# Changing a nanobody interface against a DUF218 domain-containing protein

Target, a DUF218 domain-containing protein from Enterococcaceae: MLTYADAINNLAKFCGKKDLESLTQTNLKEQFNIEQVDVLVLLGGSILSGGDCLTKAINNNIAKKYLIVGGYGHTSASLFENMEKEYPNSTKEINSEAELFAKYLELKYKLTADFLETKSTNCGNNITNLLELVRENNLEMESILLIQDATMQLRMDVTLRKYISSDVTIINYPAYEVEVTSSDNQLRYSSVIAGMWDTERYISLLMGEIPRLTDNLTGYGPKGKDFLVHIDIPENITASYEVLKEIFPDATRIANPDFA

Starting binder, a 123-residue nanobody (VHH): QVQLVESGGGLAQAGGSLRLSCAASGRTSSIKVMAWFRQPPGKEREFVAAGITRSGKTYYADSVKGRFTISRDNAKNTVYLQMNSLKPEDTAVYYCAAQRLLFVGGPQLYDYWGQGTQVTVSS

Predicted structure:
């Protein structure tokens, strides 16, 4: 019988697709036989630790070009609030997640990204606007590394695959990894991550992914809205989702066309 | 600069066949993908098929898979769309497109476009 913690961690591992052990040239060489990707992108919609993740990538010189993509979506208010707590008065003239992360890199690390995309409002146009930015700036993209909130990482991968050739190497690296444990009927994170979602919010985000990724009339796959390529949902993931639905019946998020 | 010229459109009966051609000229050496899009009456332009120049891989919209075939004659810098088992729903202006990156979907991602050729399928 699956525990609630096991079910949450199953969803987290599935949604938080990770193809690279660490953001180093050594691991890129070992796992993909390249020293750098052509494009590395931090996608908005994550907690501030996404900026720390991007910084590690820049400092380890694992990409030819570093991009930040993201406008304003349903998770942006939390990100802006956390930025203001760490750097008071830092977000006054900022209207996008990409600009926020760029400011975070500047203030905390004295680093800059190469390009920003600031108009995206959903998963689909995050990807198409990213690809337009690559094209408009004449960047090469035979390899790309995607960094997104761990709850959304897989969905970004399968959305991107709708638009590019399988000749392109896609490498997934979620902005964070965390496990949930159960003690005294309480769910807790196994480690501390600054600015992390509270556990109920994290579970809600994970559970919202499963209906979107399931290829049926209401999902985001080809049989439904056709926002992403078909994928099969493993039986253990379906089982984990059903266990959690009994306890968190209102946790699943209905897709909003403006923020899909 | 690259120029694309389509030909081979026209009228067909349902169940029939047509073959479209797209001749590329100019600075064609930088092109990595050649594709066909179509615009049905009153609808937005939609992806039909794409071919990757280097690898030869092909991609098809689900609505045409198994009925349409994209192919290329490298000597003539020409790409073809063989359209079999035509349906009235295939009625559209068909456009040839090309680009310098390994992108296959999204008309906004293509650098060069032809003028279009009309295909009309009657029942």
């Amino acid at each position: 019988m699956l525990t609630y913690a096991d079910a949450i961690n199953n969803l987290a591992k599935f949604c938080g697709k990770k193809d690279l052990e660490s953001l180093t040239q050594t691991n890129l060489k070992e796992q993909f036989n390249i020293e750098q990707v052509d494009v590395l992108v931090l996608l908005g919609g994550s907690i501030l630790s996404g900026g720390d993740c991007l910084t590690k990538a820049i400092n380890n010189n694992i990409a030819k070009k570093y991009l930040i993509v993201g406008g304003y979506g349903h998770t942006s208010a939390s990100l802006f609030e956390n930025m203001e707590k760490e750097y008071p008065n830092s977000t006054k003239e900022i209207n996008s997640e990409a600009e926020l992360f760029a400011k975070y890199l500047e203030l905390k690390y004295k680093l800059t990204a190469d390009f920003l995309e600031t108009k995206s409002t959903n998963c689909g146009n995050n990807i198409t606007n990213l690809l337009e930015l690559v094209r408009e700036n004449n960047l090469e993209m035979e390899s790309i590394l995607l960094i997104q909130d761990a709850t959304m990482q897989l969905r970004m991968d399968v959305t991107l695959r709708k638009y590019i050739s399988s000749d392109v190497t896609i490498i997934n690296y979620p902005a964070y990894e965390v496990e949930v444990t159960s003690s005294d009927n309480q769910l807790r994170y196994s480690s501390v991550i600054a600015g992390m979602w509270d556990t109920e919010r994290y579970i809600s985000l994970l559970m919202g992914e499963i209906p979107r990724l399931t290829d049926n009339l209401t999902g985001y796959g080809p049989k439904g809205k056709d926002f992403l390529v078909h994928i099969d949902i493993p039986e253990n993931i379906t089982a984990s989702y059903e266990v959690l639905k009994e306890i968190f019946p209102d946790a699943t998020r209905i897709a909003n066309p403006d923020f899909a | 600069q690259v120029q694309l010229v389509e030909s081979g459109g026209g009228l067909a009966q349902a169940g029939g066949s047509l073959r479209l051609s797209c001749a590329a000229s100019g600075r064609t050496s930088s092109i990595k993908v050649m594709a066909w899009f179509r615009q049905p009456p009153g609808k937005e332009r939609e992806f039909v098929a794409a071919g990757i120049t280097r690898s030869g891989k092909t991609y098809y919209a689900d609505s045409v898979k198994g009925r349409f075939t994209i192919s290329r004659d490298n000597a003539k810098n020409t790409v073809y769309l063989q359209m079999n088992s035509l349906k009235p729903e295939d009625t559209a202006v068909y456009y040839c497109a090309a680009q310098r990156l390994l992108f296959v979907g999204g008309p906004q991602l293509y650098d060069y476009w032809g003028q279009g050729t009309q295909v009309t399928v009657s029942s």

The target site has a hydrophobic patch (L131, V134, M141, I164) bordered by charged residues (E132, R135, E140, E142), and a stretch from Y163 to V168 where a helix runs into a loop. The binder's CDR3 covers the patch and hydrogen-bonds to the backbone of that stretch. CDR2 meets the loop at S165 to D167, and CDR1 reaches E142.

All structures and outcomes here are computed rather than measured, and reflect how a structure prediction model rates each variant's interface. Numbering is sequential along each chain, with no antibody scheme applied. Each candidate is built from, and compared with, the best design so far, which I call the parent sequence.

## Candidate 1

The changes are Y to F at position 59 in CDR2 and F to I at position 103 in CDR3. Y59 hydrogen-bonds to target S165 and S166, while F103 sits against the hydrophobic patch. Following these changes, the target is predicted to be bound far worse than by the parent sequence. The model cannot place this binder reliably. Losing either the hydroxyl or the aromatic ring could be responsible.

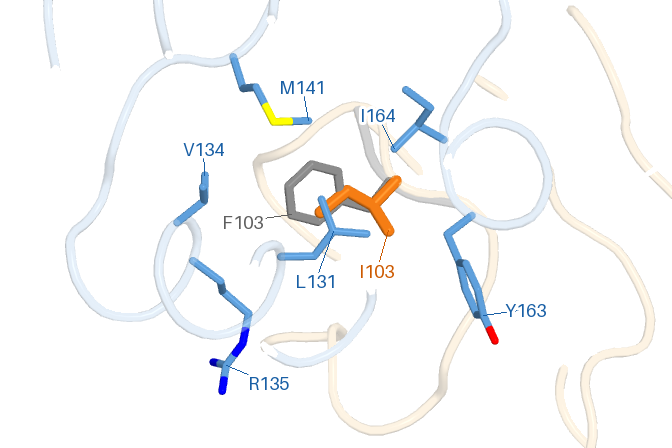
F to I at position 103, with the old side chain gray, the new one orange, and target residues, including L131, V134, M141 and I164, blue. Here and below, any dashes link polar atoms that lie close in one sampled model; a bond that most other predictions lack is treated as absent in the text.

## Candidate 2

Here we have Y to S at position 59 and L to D at position 109. Y59 contacts target S165 and S166, and L109, in CDR3, rests against target L131 and E132. Predicted affinity falls sharply. No dependable pose emerges, but serine is probably too short to replace tyrosine, and aspartate would put a charge beside a hydrophobic residue and an acid.

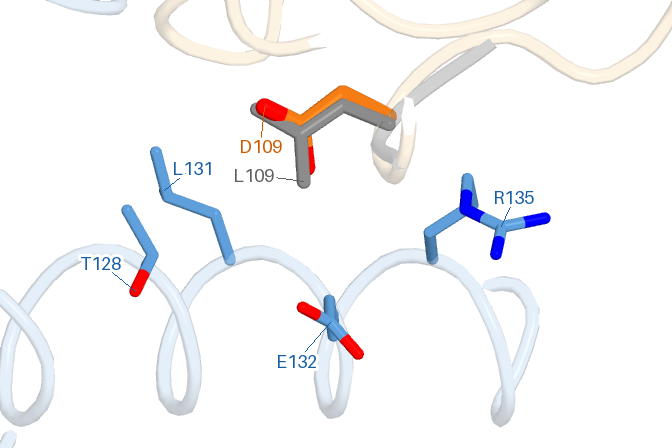
L to D at position 109, overlaid on the parent's pose near target L131, E132 and R135.

## Candidate 3

This candidate combines L to P at position 102 with F to Y at position 103. In CDR3, L102 pairs with the backbone of target S165 and touches V168, while F103 covers the patch. The pair likely makes a far looser binder than the parent sequence. The pose is uncertain, so I can only reason from chemistry: proline restricts the backbone and lacks an amide hydrogen, and tyrosine brings a hydroxyl into greasy surroundings.

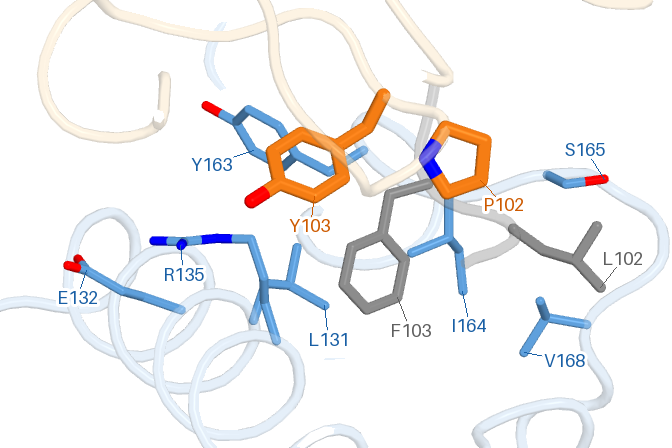
L to P at position 102 and F to Y at position 103, near target L131, I164, S165 and V168.

## Candidate 4

Next come K to Y at position 32 in CDR1 and K to E at position 57 in CDR2. K32 forms a salt bridge with target E142. K57 forms another with target D167 and hydrogen-bonds to S166. The result is expected to grip the target far less firmly. It has no trustworthy pose, plausibly because both changes remove a complementary charge and E57 would repel target D167.

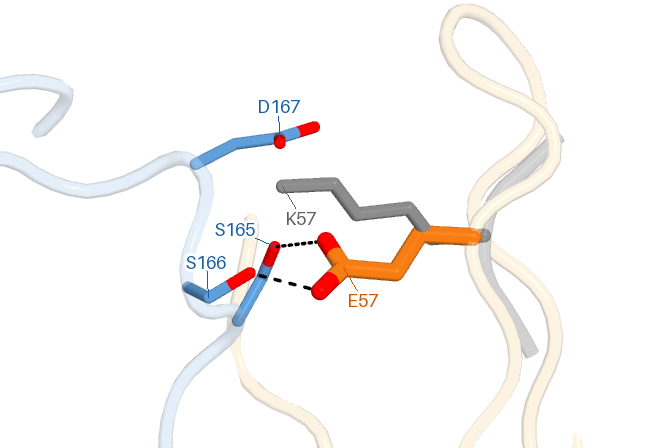
K to E at position 57, beside target S165, S166 and D167.

## Candidate 5

The changes are Y to A at position 59 and R to Y at position 100. Y59 bonds to the target's loop serines, whereas R100, in CDR3, only grazes target N138. Afterward, the computed affinity is lower. Neither new residue keeps a stable contact, and binder K57 loses its bond to target S166. New contacts from binder D62 to target P222 and binder V104 to target Y163 apparently do not compensate.

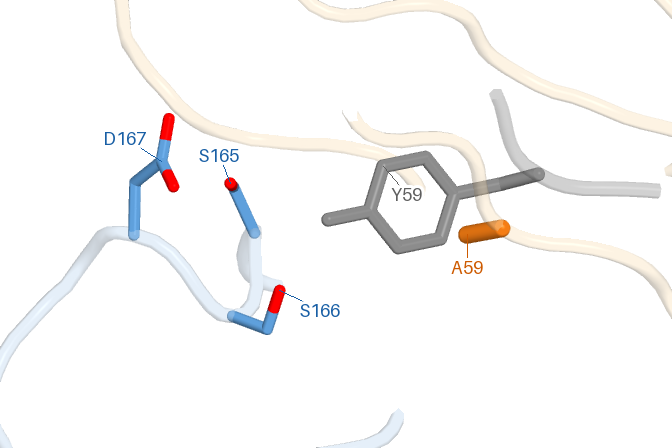
Y to A at position 59, beside target S165, S166 and D167.

## Candidate 6

This one has F to I at position 103, on the hydrophobic patch, and G to N at position 106, where CDR3 just brushes target Y163. The model expects the target to be bound far worse than by the parent sequence.

Of the patch, I103 reaches only L131, while N106 leans on target Y163. Binder G105 loses its backbone bond to Y163, V104 its contact with target I164, and R54 its salt bridge to target E142. An underfilled patch is my guess, though the changes are not separated.

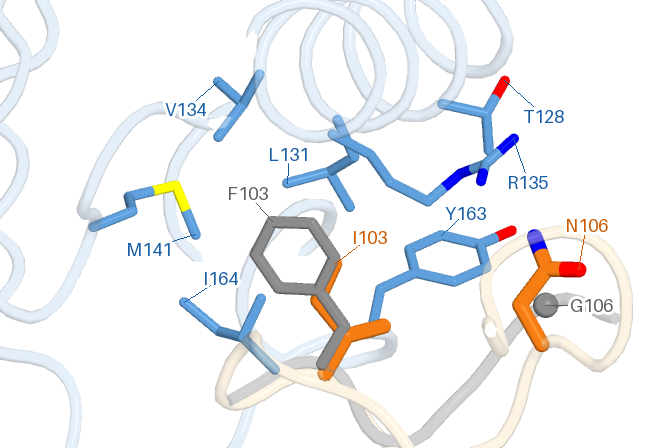
F to I at position 103 and G to N at position 106, near target L131, V134, M141, Y163 and I164.

## Candidate 7

Now take G to Y at position 105 and L to D at position 109. G105 makes a backbone hydrogen bond with target Y163, and L109 touches target L131 and E132. With this modification, predicted affinity falls.

Y105 loses the backbone bond and only skims target K162. D109 forms a salt bridge to target R135, but binder D111 loses its own. That looks like an exchange of salt bridges paid for with hydrophobic contact.

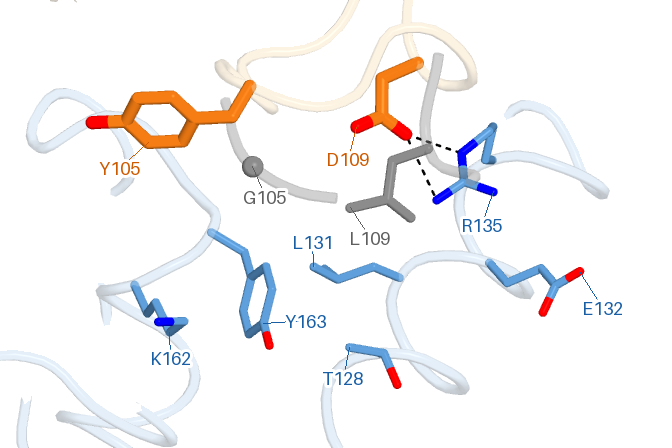
G to Y at position 105 and L to D at position 109, near target L131, R135, K162 and Y163.

## Candidate 8

Both changes are in CDR3: V to I at position 104 and Y to W at position 110. V104 pairs with the backbone of target Y163 and touches I164 and S165, while Y110 hardly reaches target R135. Together they likely make a tighter binder, and this becomes the parent sequence.

I104 keeps valine's contacts and also nestles against Y163, whereas W110 stays peripheral. The longer side chain at 104 may fill space better, though tryptophan could help by supporting the loop.

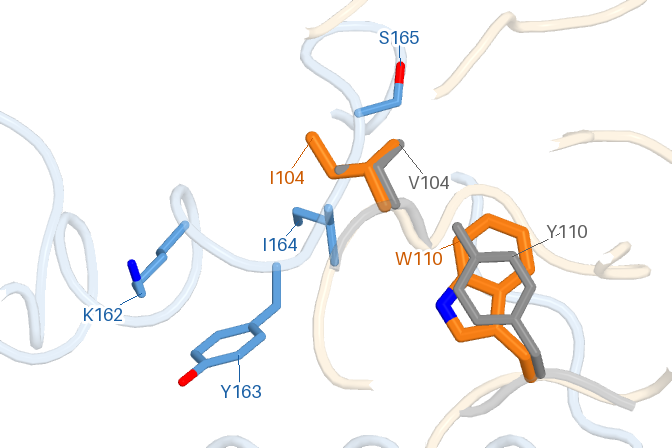
V to I at position 104 and Y to W at position 110, with target K162, Y163, I164 and S165.

## Candidate 9

The changes are K to N at position 32 and G to F at position 106. In this parent, K32 bridges to target E140 and E142, and G106 lightly touches target Y163. They yield a binder predicted to grip less firmly.

F106 lies against target T128 and Y163, but N32 has no lasting contact and binder G105 loses its backbone bond. The missing charge pairing may outweigh the added packing.

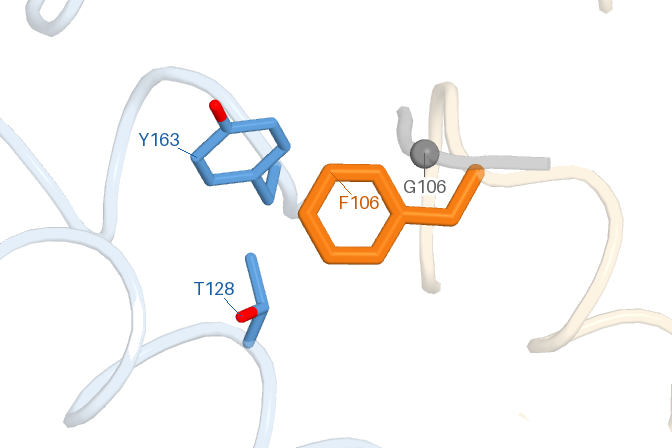
G to F at position 106, beside target T128 and Y163.

## Candidate 10

This candidate has Y to L at position 59 and D to N at position 111. Y59 bonds to target S165 and S166, and D111, in CDR3, pairs with target R135. After these changes, the modelled affinity is much lower. L59 makes no consistent contact, and N111 touches R135 without a salt bridge. Weakening polar anchors in both loops probably accounts for the drop.

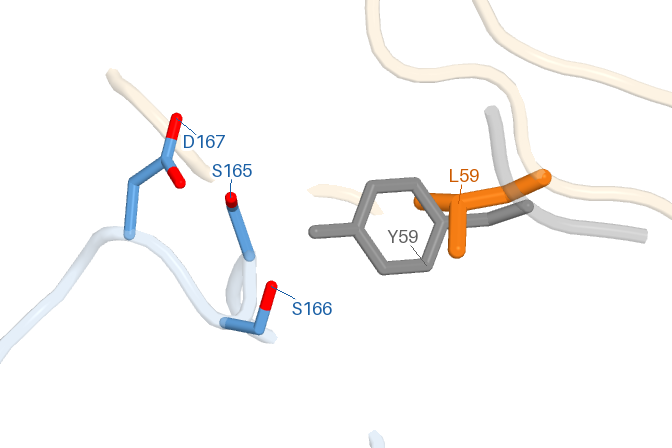
Y to L at position 59, beside target S165, S166 and D167.

## Candidate 11

Y to L at position 59 now comes with L to S at position 109. The old residues contact target S165 and S166, and target L131 and E132, respectively. The target is predicted to be bound far worse than by the parent sequence. The model finds no convincing placement, perhaps because leucine has no hydroxyl for the loop and serine offers little surface to L131.

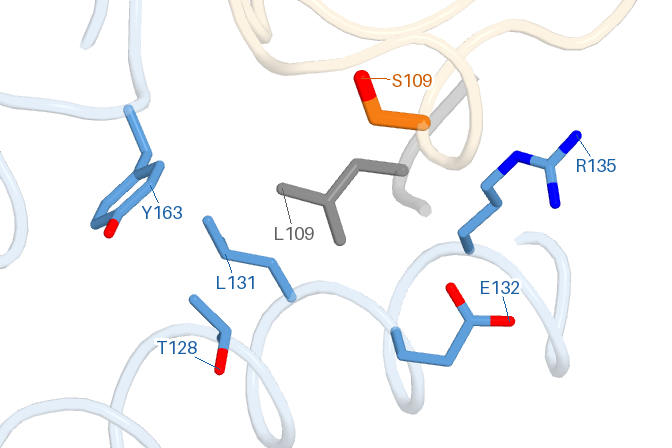
L to S at position 109, near target T128, L131 and E132.

## Candidate 12

Here the changes are K to R at position 32 and L to Y at position 102. K32 pairs with target E140 and E142, while L102 bonds to the backbone of target S165 and touches D167 and V168. Computed affinity falls steeply.

R32 keeps the salt bridges, and Y102 keeps leucine's contacts while also touching E142. The contacts do not explain this result.

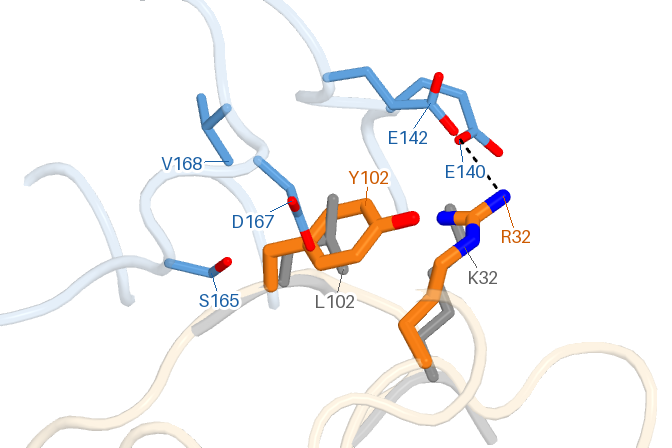
K to R at position 32 and L to Y at position 102, near target E140, E142, D167 and V168.

## Candidate 13

Next are V to T at position 33 in CDR1 and L to F at position 109. V33 has no regular contact with the target, and L109 lies against target L131 and E132. These likely make the binder tighter, and both are carried forward.

T33 stays off the interface, while F109 touches target T128 and L131. The broad ring may suit this helix surface, even though binder I104 loses its packing with target Y163 and G105 its bond there. An indirect effect of T33 remains possible.

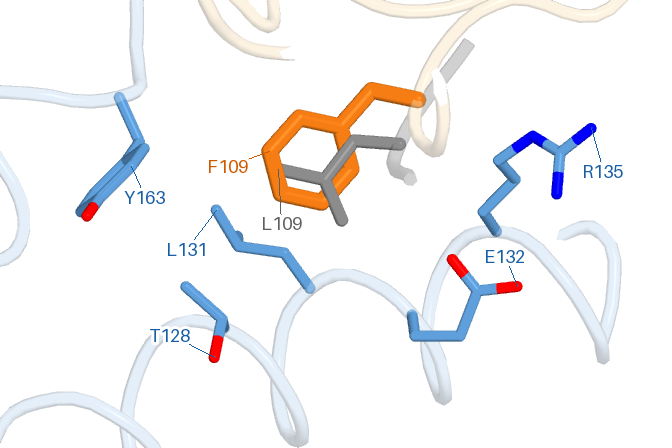
L to F at position 109, near target T128, L131, E132 and Y163.

## Candidate 14

The changes are L to K at position 102 and G to L at position 106. L102 bonds to the backbone of target S165 and touches V168, and G106 now has no stable contact. The resulting binder is predicted to grip more firmly, so it becomes the parent sequence.

K102 keeps those contacts, touches target D167 and forms a salt bridge with E142. L106 covers target T128 and Y163, and binder Q108 gains a hydrogen bond to target E132. Lysine plausibly fits because its hydrocarbon stem replaces leucine while its tip reaches an acid, but either change could drive the gain.

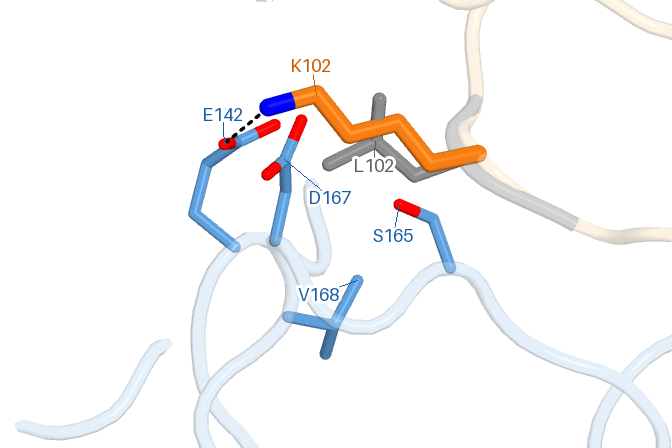
L to K at position 102, beside target E142, S165, D167 and V168.

## Candidate 15

This one pairs L to I at position 101 with F to L at position 103. In CDR3, L101 lies along target R135 and E140, and F103 spans the patch. Afterward, the predicted affinity is much lower.

I101 only grazes target V134 and L139, and L103 retains just target L131. As with isoleucine at 103, the smaller side chain seems unable to reach across the patch.

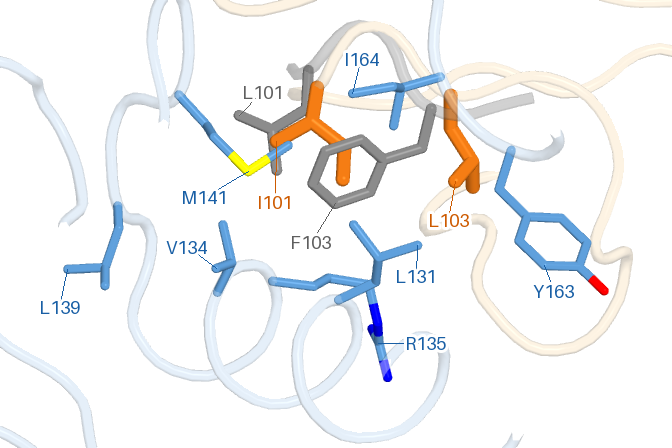
L to I at position 101 and F to L at position 103, near target L131, V134, R135, M141 and I164.

## Candidate 16

Both changes are in CDR2: S to Y at position 55 and K to H at position 57. S55 hydrogen-bonds to target D167, and K57 pairs with that acid and bonds to target S166. The model expects the target to be bound worse than by the parent sequence.

Y55 scarcely meets D167. H57 hydrogen-bonds to it, but the salt bridge and the S166 bond are gone. This loop appears to prefer a small donor alongside a full positive charge.

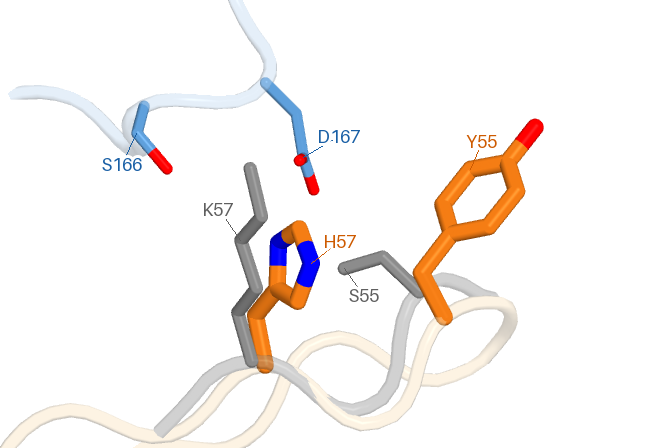
S to Y at position 55 and K to H at position 57, beside target S166 and D167.

## Candidate 17

The changes are L to G at position 106 and D to G at position 111. L106 touches target T128 and Y163, and D111 forms a salt bridge with target R135. With these glycines, predicted affinity falls.

Neither holds a contact, and binder Q108 loses its hydrogen bond to target E132. A new salt bridge from binder R100 to target E140 and extra packing by F109 apparently cannot make up the loss. Added loop flexibility may also cost something.

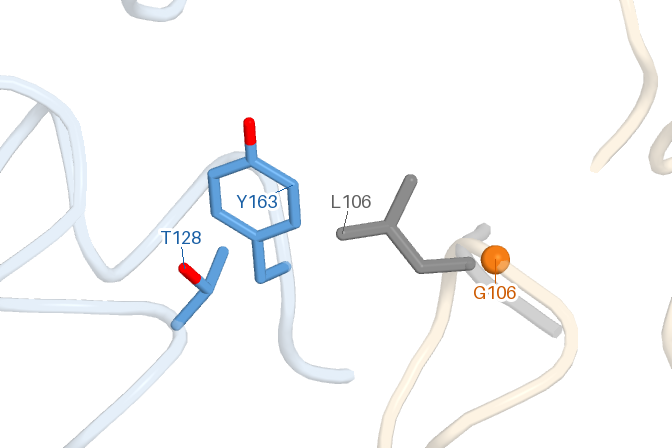
L to G at position 106, beside target T128 and Y163.

## What this target wants from a binder

The best design is candidate 14, predicted to bind far better than the start. It carries V to T at position 33, L to K at 102, V to I at 104, G to L at 106, L to F at 109 and Y to W at 110.

Final sequence: QVQLVESGGGLAQAGGSLRLSCAASGRTSSIKTMAWFRQPPGKEREFVAAGITRSGKTYYADSVKGRFTISRDNAKNTVYLQMNSLKPEDTAVYYCAAQRLKFIGLPQFWDYWGQGTQVTVSS

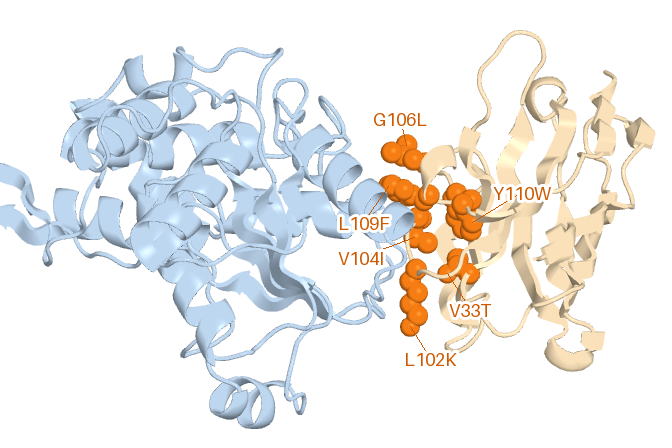
The final complex, with the target pale blue, the binder pale orange, and side chains that differ from the start as orange spheres.

The predictions favor a CDR3 with phenylalanine at 103 spanning target L131, V134, M141 and I164, flanked by backbone hydrogen bonds from 102 and 104 to target S165 and Y163. Around that core they favor hydrophobic side chains: isoleucine at 104, leucine at 106 and phenylalanine at 109.

At the rim they favor complementary polar groups. Binder K32 and K102 face the target's acids around E142, S55 and K57 meet target D167, Y59 bonds to target S165 and S166, and D111 pairs with target R135.

The predictions argue against replacing binder Y59 or F103, even conservatively, and against removing those rim charges. Candidates with proline or tyrosine at 102, tyrosine at 105, or a small polar residue at 109 also fare worse. Every candidate changes two positions, so these single-residue preferences are inferences, best supported where a pattern repeats, as at 59, 103 and 109.